# Side-chain substitutions in an antibody Fv directed at a PIN domain protein

The starting design was an antibody Fv modelled against a predicted nucleic acid-binding protein from Alphaproteobacteria that contains a PIN domain. Nothing was tested at the bench: all structures and effects on binding were computed.

Target: MRVILDTNVFVGAGFNRGSASARLLEAAREGRLTIVWSDATRRETRAVLTRIPRLKWEDVEALFRDEGRVEAEVWPDADFVTDPQDRKFAALSMGAGVPVVSSDDDLLSHSDRLDVVKPSEFLRQVEIPAD

Starting design: VH: QVQLQQSGAELARPGASVKLSCKASGYTFADYFMNWVKQRTGQGLEWIGEIYPYSGYKYYNEKFKGKATLTADKSSSTAYMQLSSLTSEDSAVYFCTRDLTPPEEPPATFAYWGQGTLVTVSA VL: QAVVTQESALTTSPGETVTLTCRSSTGAVTTDDYANWVQEKPDHLFTGLIGGTSKRIPGVPARFSGSLIGDKAALTITGAQTEDEAIYFCALRHGIHSVFGGGTKLTVL

Predicted starting complex, target first:
Amino acid sequence: MRVILDTNVFVGAGFNRGSASARLLEAAREGRLTIVWSDATRRETRAVLTRIPRLKWEDVEALFRDEGRVEAEVWPDADFVTDPQDRKFAALSMGAGVPVVSSDDDLLSHSDRLDVVKPSEFLRQVEIPAD
Amino acid sequence: QVQLQQSGAELARPGASVKLSCKASGYTFADYFMNWVKQRTGQGLEWIGEIYPYSGYKYYNEKFKGKATLTADKSSSTAYMQLSSLTSEDSAVYFCTRDLTPPEEPPATFAYWGQGTLVTVSA
Amino acid sequence: QAVVTQESALTTSPGETVTLTCRSSTGAVTTDDYANWVQEKPDHLFTGLIGGTSKRIPGVPARFSGSLIGDKAALTITGAQTEDEAIYFCALRHGIHSVFGGGTKLTVL
Repeated sequence: MRVILDTNVFVGAGFNRGSASARLLEAAREGRLTIVWSDATRRETRAVLTRIPRLKWEDVEALFRDEGRVEAEVWPDADFVTDPQDRKFAALSMGAGVPVVSSDDDLLSHSDRLDVVKPSEFLRQVEIPAD
Repeated sequence: QVQLQQSGAELARPGASVKLSCKASGYTFADYFMNWVKQRTGQGLEWIGEIYPYSGYKYYNEKFKGKATLTADKSSSTAYMQLSSLTSEDSAVYFCTRDLTPPEEPPATFAYWGQGTLVTVSA
Repeated sequence: QAVVTQESALTTSPGETVTLTCRSSTGAVTTDDYANWVQEKPDHLFTGLIGGTSKRIPGVPARFSGSLIGDKAALTITGAQTEDEAIYFCALRHGIHSVFGGGTKLTVL
């Protein structure tokens, strides 16, 4: 199962190890999820975690595996997302055909055009057998 | 040499909006977080929020969410802050200030400061 | 909400060592709070001094140092000079949020 996690999923997981976000990272560590990322999304996540004193980039770095890497370019289909902060995740999702997990109201407001879901909603998909 | 040049003073009426600018030079603009800070006379300093120009990532102090909008233009090395629905409580001097350390390092914040922009909101 | 508390005013003399402190309402200040120190001189002239508890900003005189003392962040001026008369703010980082103290007015007589 492949998924894009926005930066705040990693932040939320670091602050609350019992959260849906934290359980998604555990699933990724166990190989049940492949995190899909680009150089832009990885660089942002590293920058944000490094500046939060009680969080460590090193705790999640290994989850950014080579098999999850996508060479993302600007994707015109994502231009409807006007905020550059969110556009890169939308572009990655549409280009890779993979859902985005986010609690960001701006990303979630585009759910009519973007495969975007909250952490708790996606966690249910991971914990419920697809068969 | 790091320099942050802010736009000139603003005089506005209640309910209007203003957009302040902070032009950076002497470093790679995209590589460092930029912060915005408010100073009212006798009120001390308040952190408004931060922006990472490389990715457009931004975070706001809850008090300023909906009041302030942070943007960055990498091509002009300029950070912006728009203040909306102005009231007399928005009358203050506003500063942009850059981190010392790049994002790969533990943060050392508020290192380099612009000269400030005075915003006056009068009825 | 977290409150950051500083001395409102301190007086020192040229050549003396003075220490300004910065306390958090949420508990002891640690290196995880990334204490920052900023100087304000007349006409809103702000200069960063110390970041990340103890890291001196380039160009800041060596007499300025940052540390933790007990449960507080501290800015120490070793051999104060008359031009050090200013207002000094600390800021602590509580998670993603930065919170400024009320500032300390340092008088050098």

Numbering is sequential along each chain. Antibody residues are labelled heavy or light, and all others belong to the target.

The heavy chain lay along the helix bearing R43, E44, A47 and R51. Heavy D31 formed a salt bridge with R43, while heavy E50 and D99 paired with R51. The light chain covered the adjoining loop, I52 to R54. Each variant was built from and compared with the reference, the best design up to that point.

## 1. Heavy Y54→D

In CDR-H2, heavy Y54 rested against A40 and R43. With aspartate there, predicted binding was far weaker. No reliable pose emerged, so the cause is uncertain, but an acid near R43 was apparently no replacement for the ring.

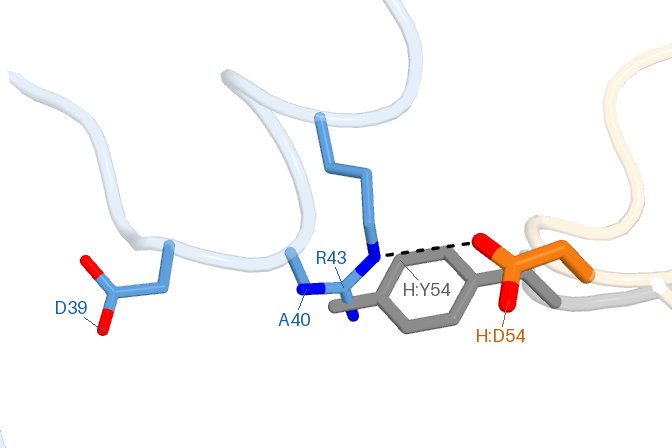
Heavy Y54→D beside target D39, A40 and R43, with the old side chain gray, the new one orange and target residues blue. In every panel, a dashed line is a polar contact in that particular model; the description keeps to bonds found in a majority of the models.

## 2. Heavy A30→T and light Y34→W

Heavy A30, in CDR-H1, had no consistent contact, and light Y34, in CDR-L1, lay against P53. Predicted affinity increased, and this variant became the reference. The threonine only grazed R43, whereas the tryptophan spread across R51, I52 and P53. Broader coverage by the indole is a plausible explanation, although neither substitution was tried alone.

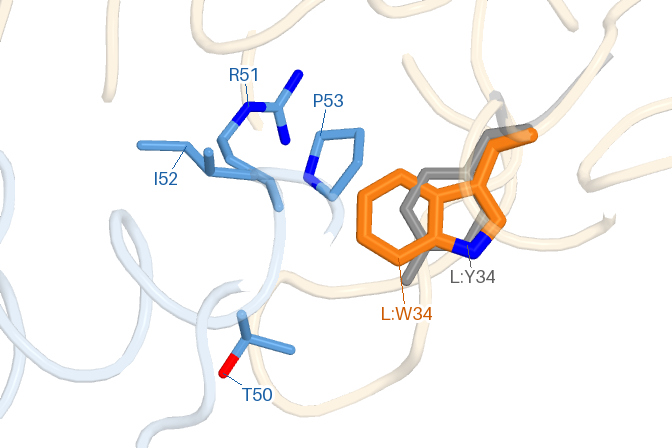
Light Y34→W with target T50, R51, I52 and P53.

## 3. Heavy F33→L

The ring of heavy F33, in CDR-H1, packed against A47 and R51. Leucine made the modelled interaction much weaker and was not kept. The variant could not be placed with confidence, but the loss suggests that this site needs a broad, flat side chain as well as a hydrophobic one.

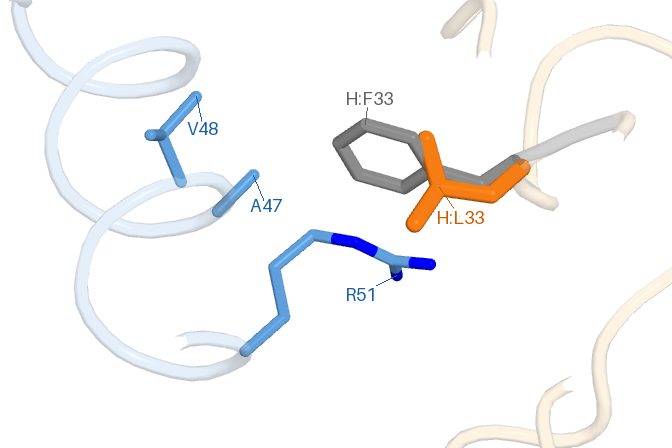
Heavy F33→L overlaid on the reference pose, with target A47, V48 and R51.

## 4. Heavy P103→A

Heavy P103 sat against A47 from within CDR-H3. Alanine was expected to enhance affinity, and it was carried forward. It scarcely reached A47, but neighbouring heavy E104 gained salt bridges to R43 and R46. Removing the proline may have freed the loop to present its glutamate to these arginines.

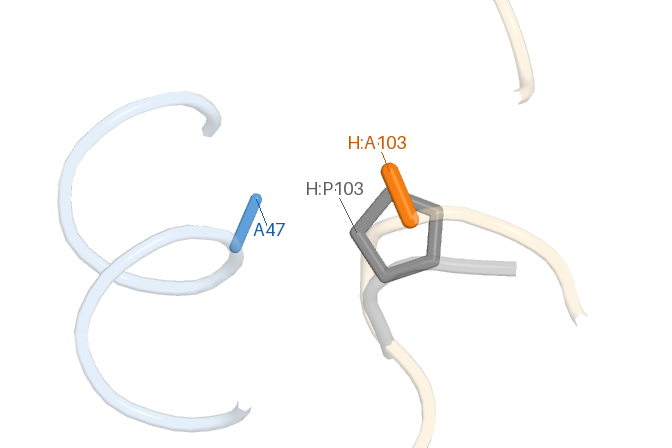
Heavy P103→A next to target A47.

## 5. Heavy Y57→T

In the reference, heavy Y57 of CDR-H2 lay across E44 and V48. Predicted affinity decreased sharply with threonine, and the reference stood. The new residue hydrogen-bonded to E44 and Q85 but left V48, while heavy S55 lost its backbone hydrogen bond to K88 and heavy K58 its salt bridge to D83. The ring probably helped seat the whole loop.

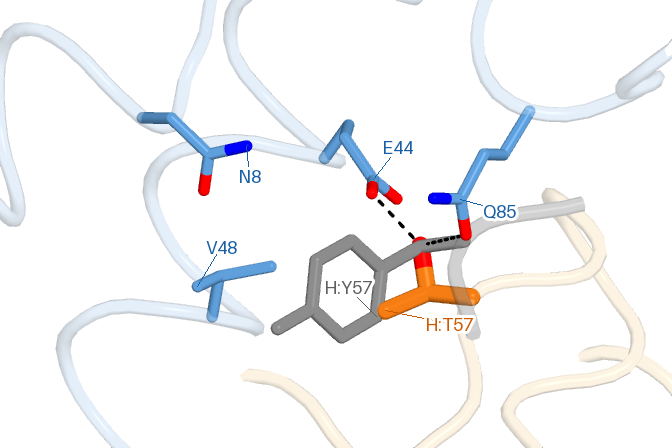
Heavy Y57→T among target N8, E44, V48 and Q85.

## 6. Heavy Y54→T

Threonine next replaced the tyrosine covering A40 and R43. The modelled interaction became far weaker, so the variant was discarded. Threonine only brushed R43, which also lost its hydrogen bond to heavy Y52 and its salt bridges to heavy D31 and E104. The tyrosine may therefore have held the arginine in position for those partners.

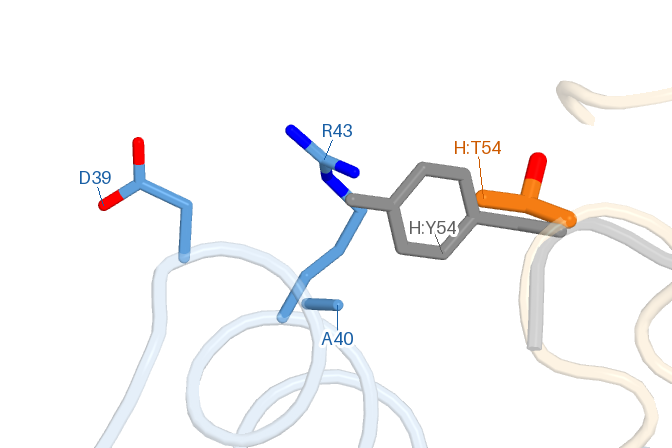
Heavy Y54→T near target D39, A40 and R43.

## 7. Heavy Y54→D and heavy Y57→H

This variant replaced the tyrosine on A40 and R43 together with the one on E44 and V48. The pair was expected to reduce affinity greatly and was not retained. Aspartate formed a salt bridge with R43, but the arginine's bonds to heavy D31, Y52 and E104 again disappeared. Histidine preserved the packing on E44 and V48 and reached Q85. Since heavy Y54→D was damaging alone, the effect of histidine remained unresolved.

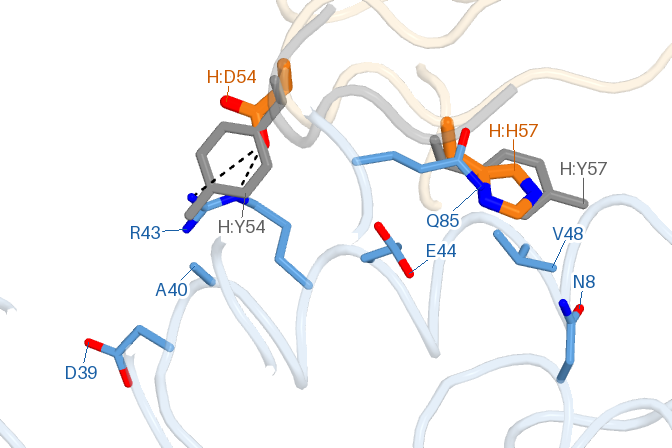
Heavy Y54→D and Y57→H with target N8, D39, A40, R43, E44, V48 and Q85.

## 8. Heavy F33→W and light I96→L

Heavy F33 contacted A47 and R51, and light I96, in CDR-L3, now touched F15 and I52. Predicted binding was essentially unchanged, leaving the reference in place. Tryptophan kept the phenylalanine's contacts and added V48, while leucine kept I52 but lost F15. Another aromatic thus seemed acceptable at heavy 33, though opposing effects could have cancelled.

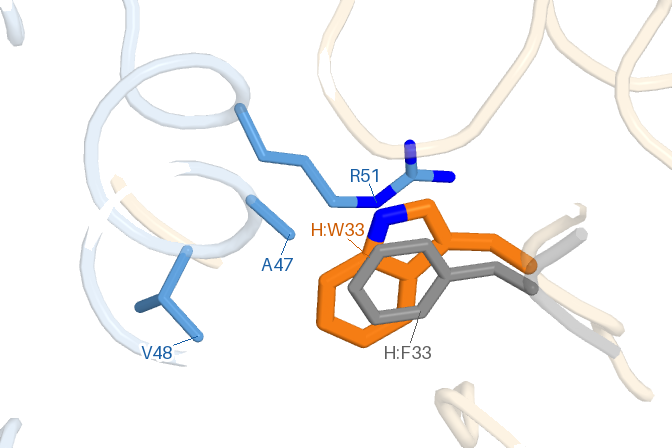
Heavy F33→W against target A47, V48 and R51.

## 9. Heavy Y54→R and light R93→G

Alongside heavy Y54, on A40 and R43, this variant altered light R93, a CDR-L3 residue lying on P53 near the like-charged R51. A large decrease in predicted affinity followed, and both substitutions were dropped. The new arginine touched R43 but not A40, and R43 lost its bonds to heavy D31 and Y52. Glycine removed the like-charge pairing with R51 but hardly met P53. Loss of the tyrosine could have been sufficient, though glycine may have contributed.

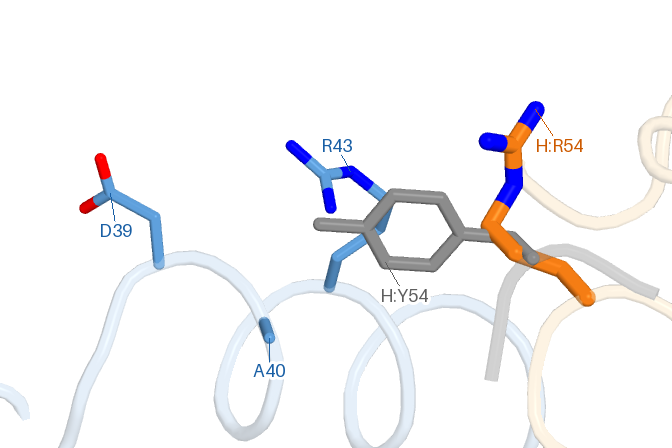
Heavy Y54→R beside target D39, A40 and R43.

## 10. Heavy Y57→N

Asparagine was placed where heavy Y57 had spanned E44 and V48. Predicted binding was much weaker, and tyrosine stayed. The amide packed only against Q85, and the loop's hydrogen bond to K88 and salt bridge to D83 were lost, as with threonine. Small polar residues seemed unable to support this part of CDR-H2.

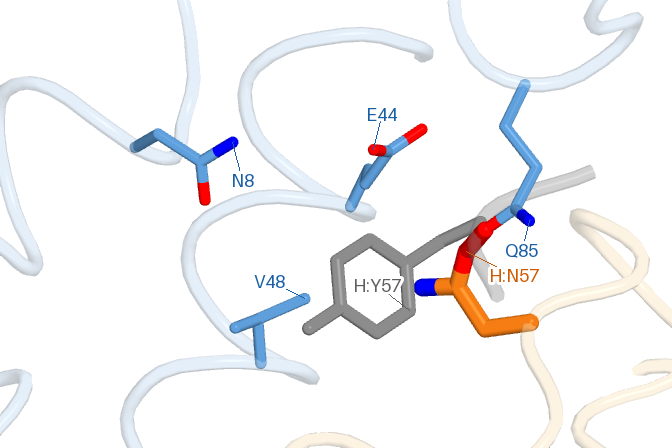
Heavy Y57→N with target N8, E44, V48 and Q85.

## 11. Heavy D31→F and light W34→R

Heavy D31 had paired with R43, and light W34 had covered R51, I52 and P53. Together the substitutions made the modelled interaction far weaker, and neither was kept. Phenylalanine made only marginal contact with R43, as did arginine with P53. The lost salt bridge, the lost packing or an added positive charge on a basic surface could each have been responsible.

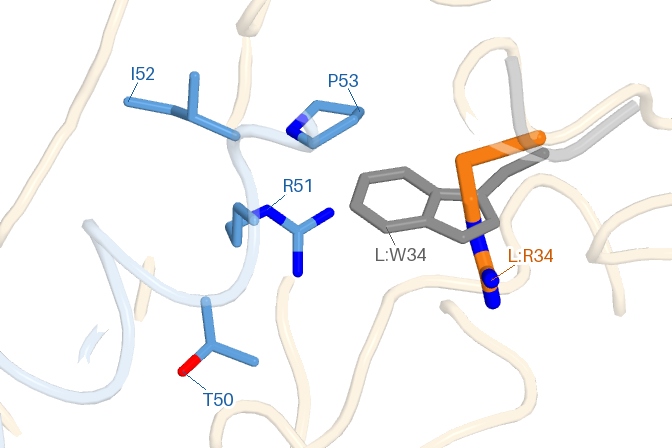
Light W34→R near target T50, R51, I52 and P53.

## 12. Heavy S55→D and heavy A103→I

Heavy S55, in CDR-H2, hydrogen-bonded to E44 and made a backbone hydrogen bond with K88, while heavy A103 lightly touched A47. Predicted affinity decreased steeply, so the reference remained. With no dependable pose, any explanation is tentative: aspartate may have repelled E44, or isoleucine may have crowded CDR-H3.

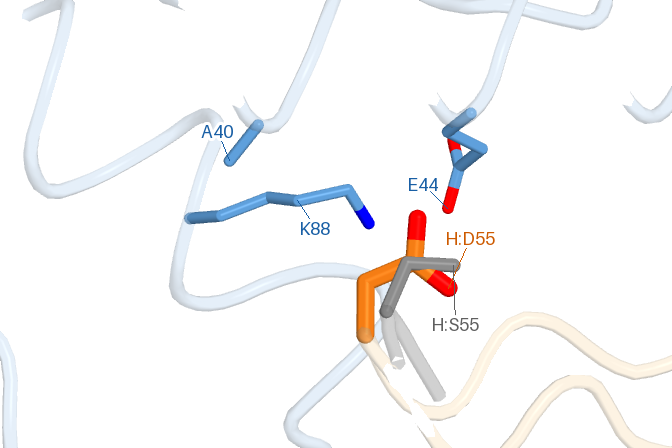
Heavy S55→D overlaid on the reference pose, with target A40, E44 and K88.

## 13. Heavy K58→T

From CDR-H2, heavy K58 formed a salt bridge with D83 and a hydrogen bond with Q85. Threonine was expected to reduce affinity, though less severely than the earlier losses, and was set aside. It still hydrogen-bonded to Q85, which points to the missing charge pair as the likely cost.

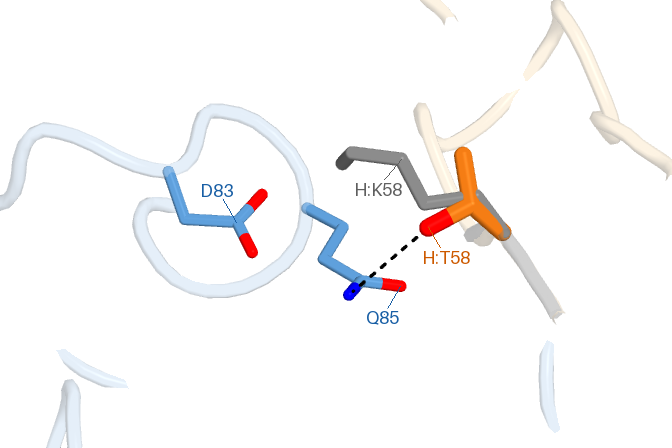
Heavy K58→T facing target D83 and Q85.

## 14. Light I96→R

Light I96 lay against F15 and I52. With arginine, predicted binding was stronger, and the variant became the reference. The side chain kept both contacts, added V11 and hydrogen-bonded to N8, while light D33 regained a salt bridge to R54. Arginine's long aliphatic stem probably preserved the packing while its tip reached a polar partner.

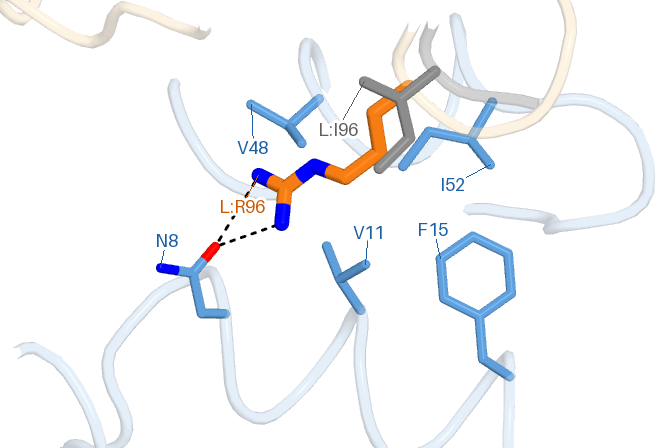
Light I96→R among target N8, V11, F15, V48 and I52.

## The final design and what the target favours

The best design overall carried heavy A30→T, heavy P103→A, light Y34→W and light I96→R. Its interface was modelled with confidence, and its predicted binding was much stronger than at the start.

Final design: VH: QVQLQQSGAELARPGASVKLSCKASGYTFTDYFMNWVKQRTGQGLEWIGEIYPYSGYKYYNEKFKGKATLTADKSSSTAYMQLSSLTSEDSAVYFCTRDLTPAEEPPATFAYWGQGTLVTVSA VL: QAVVTQESALTTSPGETVTLTCRSSTGAVTTDDWANWVQEKPDHLFTGLIGGTSKRIPGVPARFSGSLIGDKAALTITGAQTEDEAIYFCALRHGRHSVFGGGTKLTVL

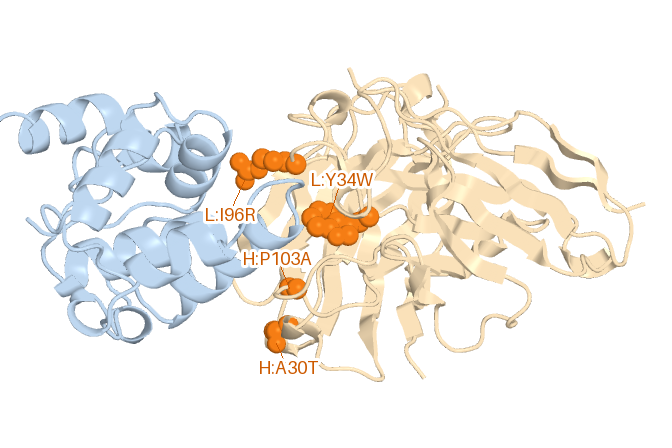
The final complex, with the target pale blue, the antibody pale orange and side chains that differ from the start as orange spheres.

The predictions favoured aromatic side chains along the target helix: tyrosine at heavy 54 over A40 and R43, tyrosine at heavy 57 over E44 and V48, and phenylalanine, or possibly tryptophan, at heavy 33 over A47 and R51. Tryptophan at light 34 appeared to suit the adjoining loop, though it was never assessed alone.

Around these rings, the best model matched R43, R46 and R51 with acids at heavy 31, 50, 99 and 104. The predictions preferred alanine to proline at heavy 103, lysine at heavy 58 opposite D83, and arginine at light 96, reaching past F15 and I52 to N8. They argued most clearly against exchanging the heavy-chain rings for smaller, non-aromatic residues, even where these offered a new hydrogen bond or salt bridge.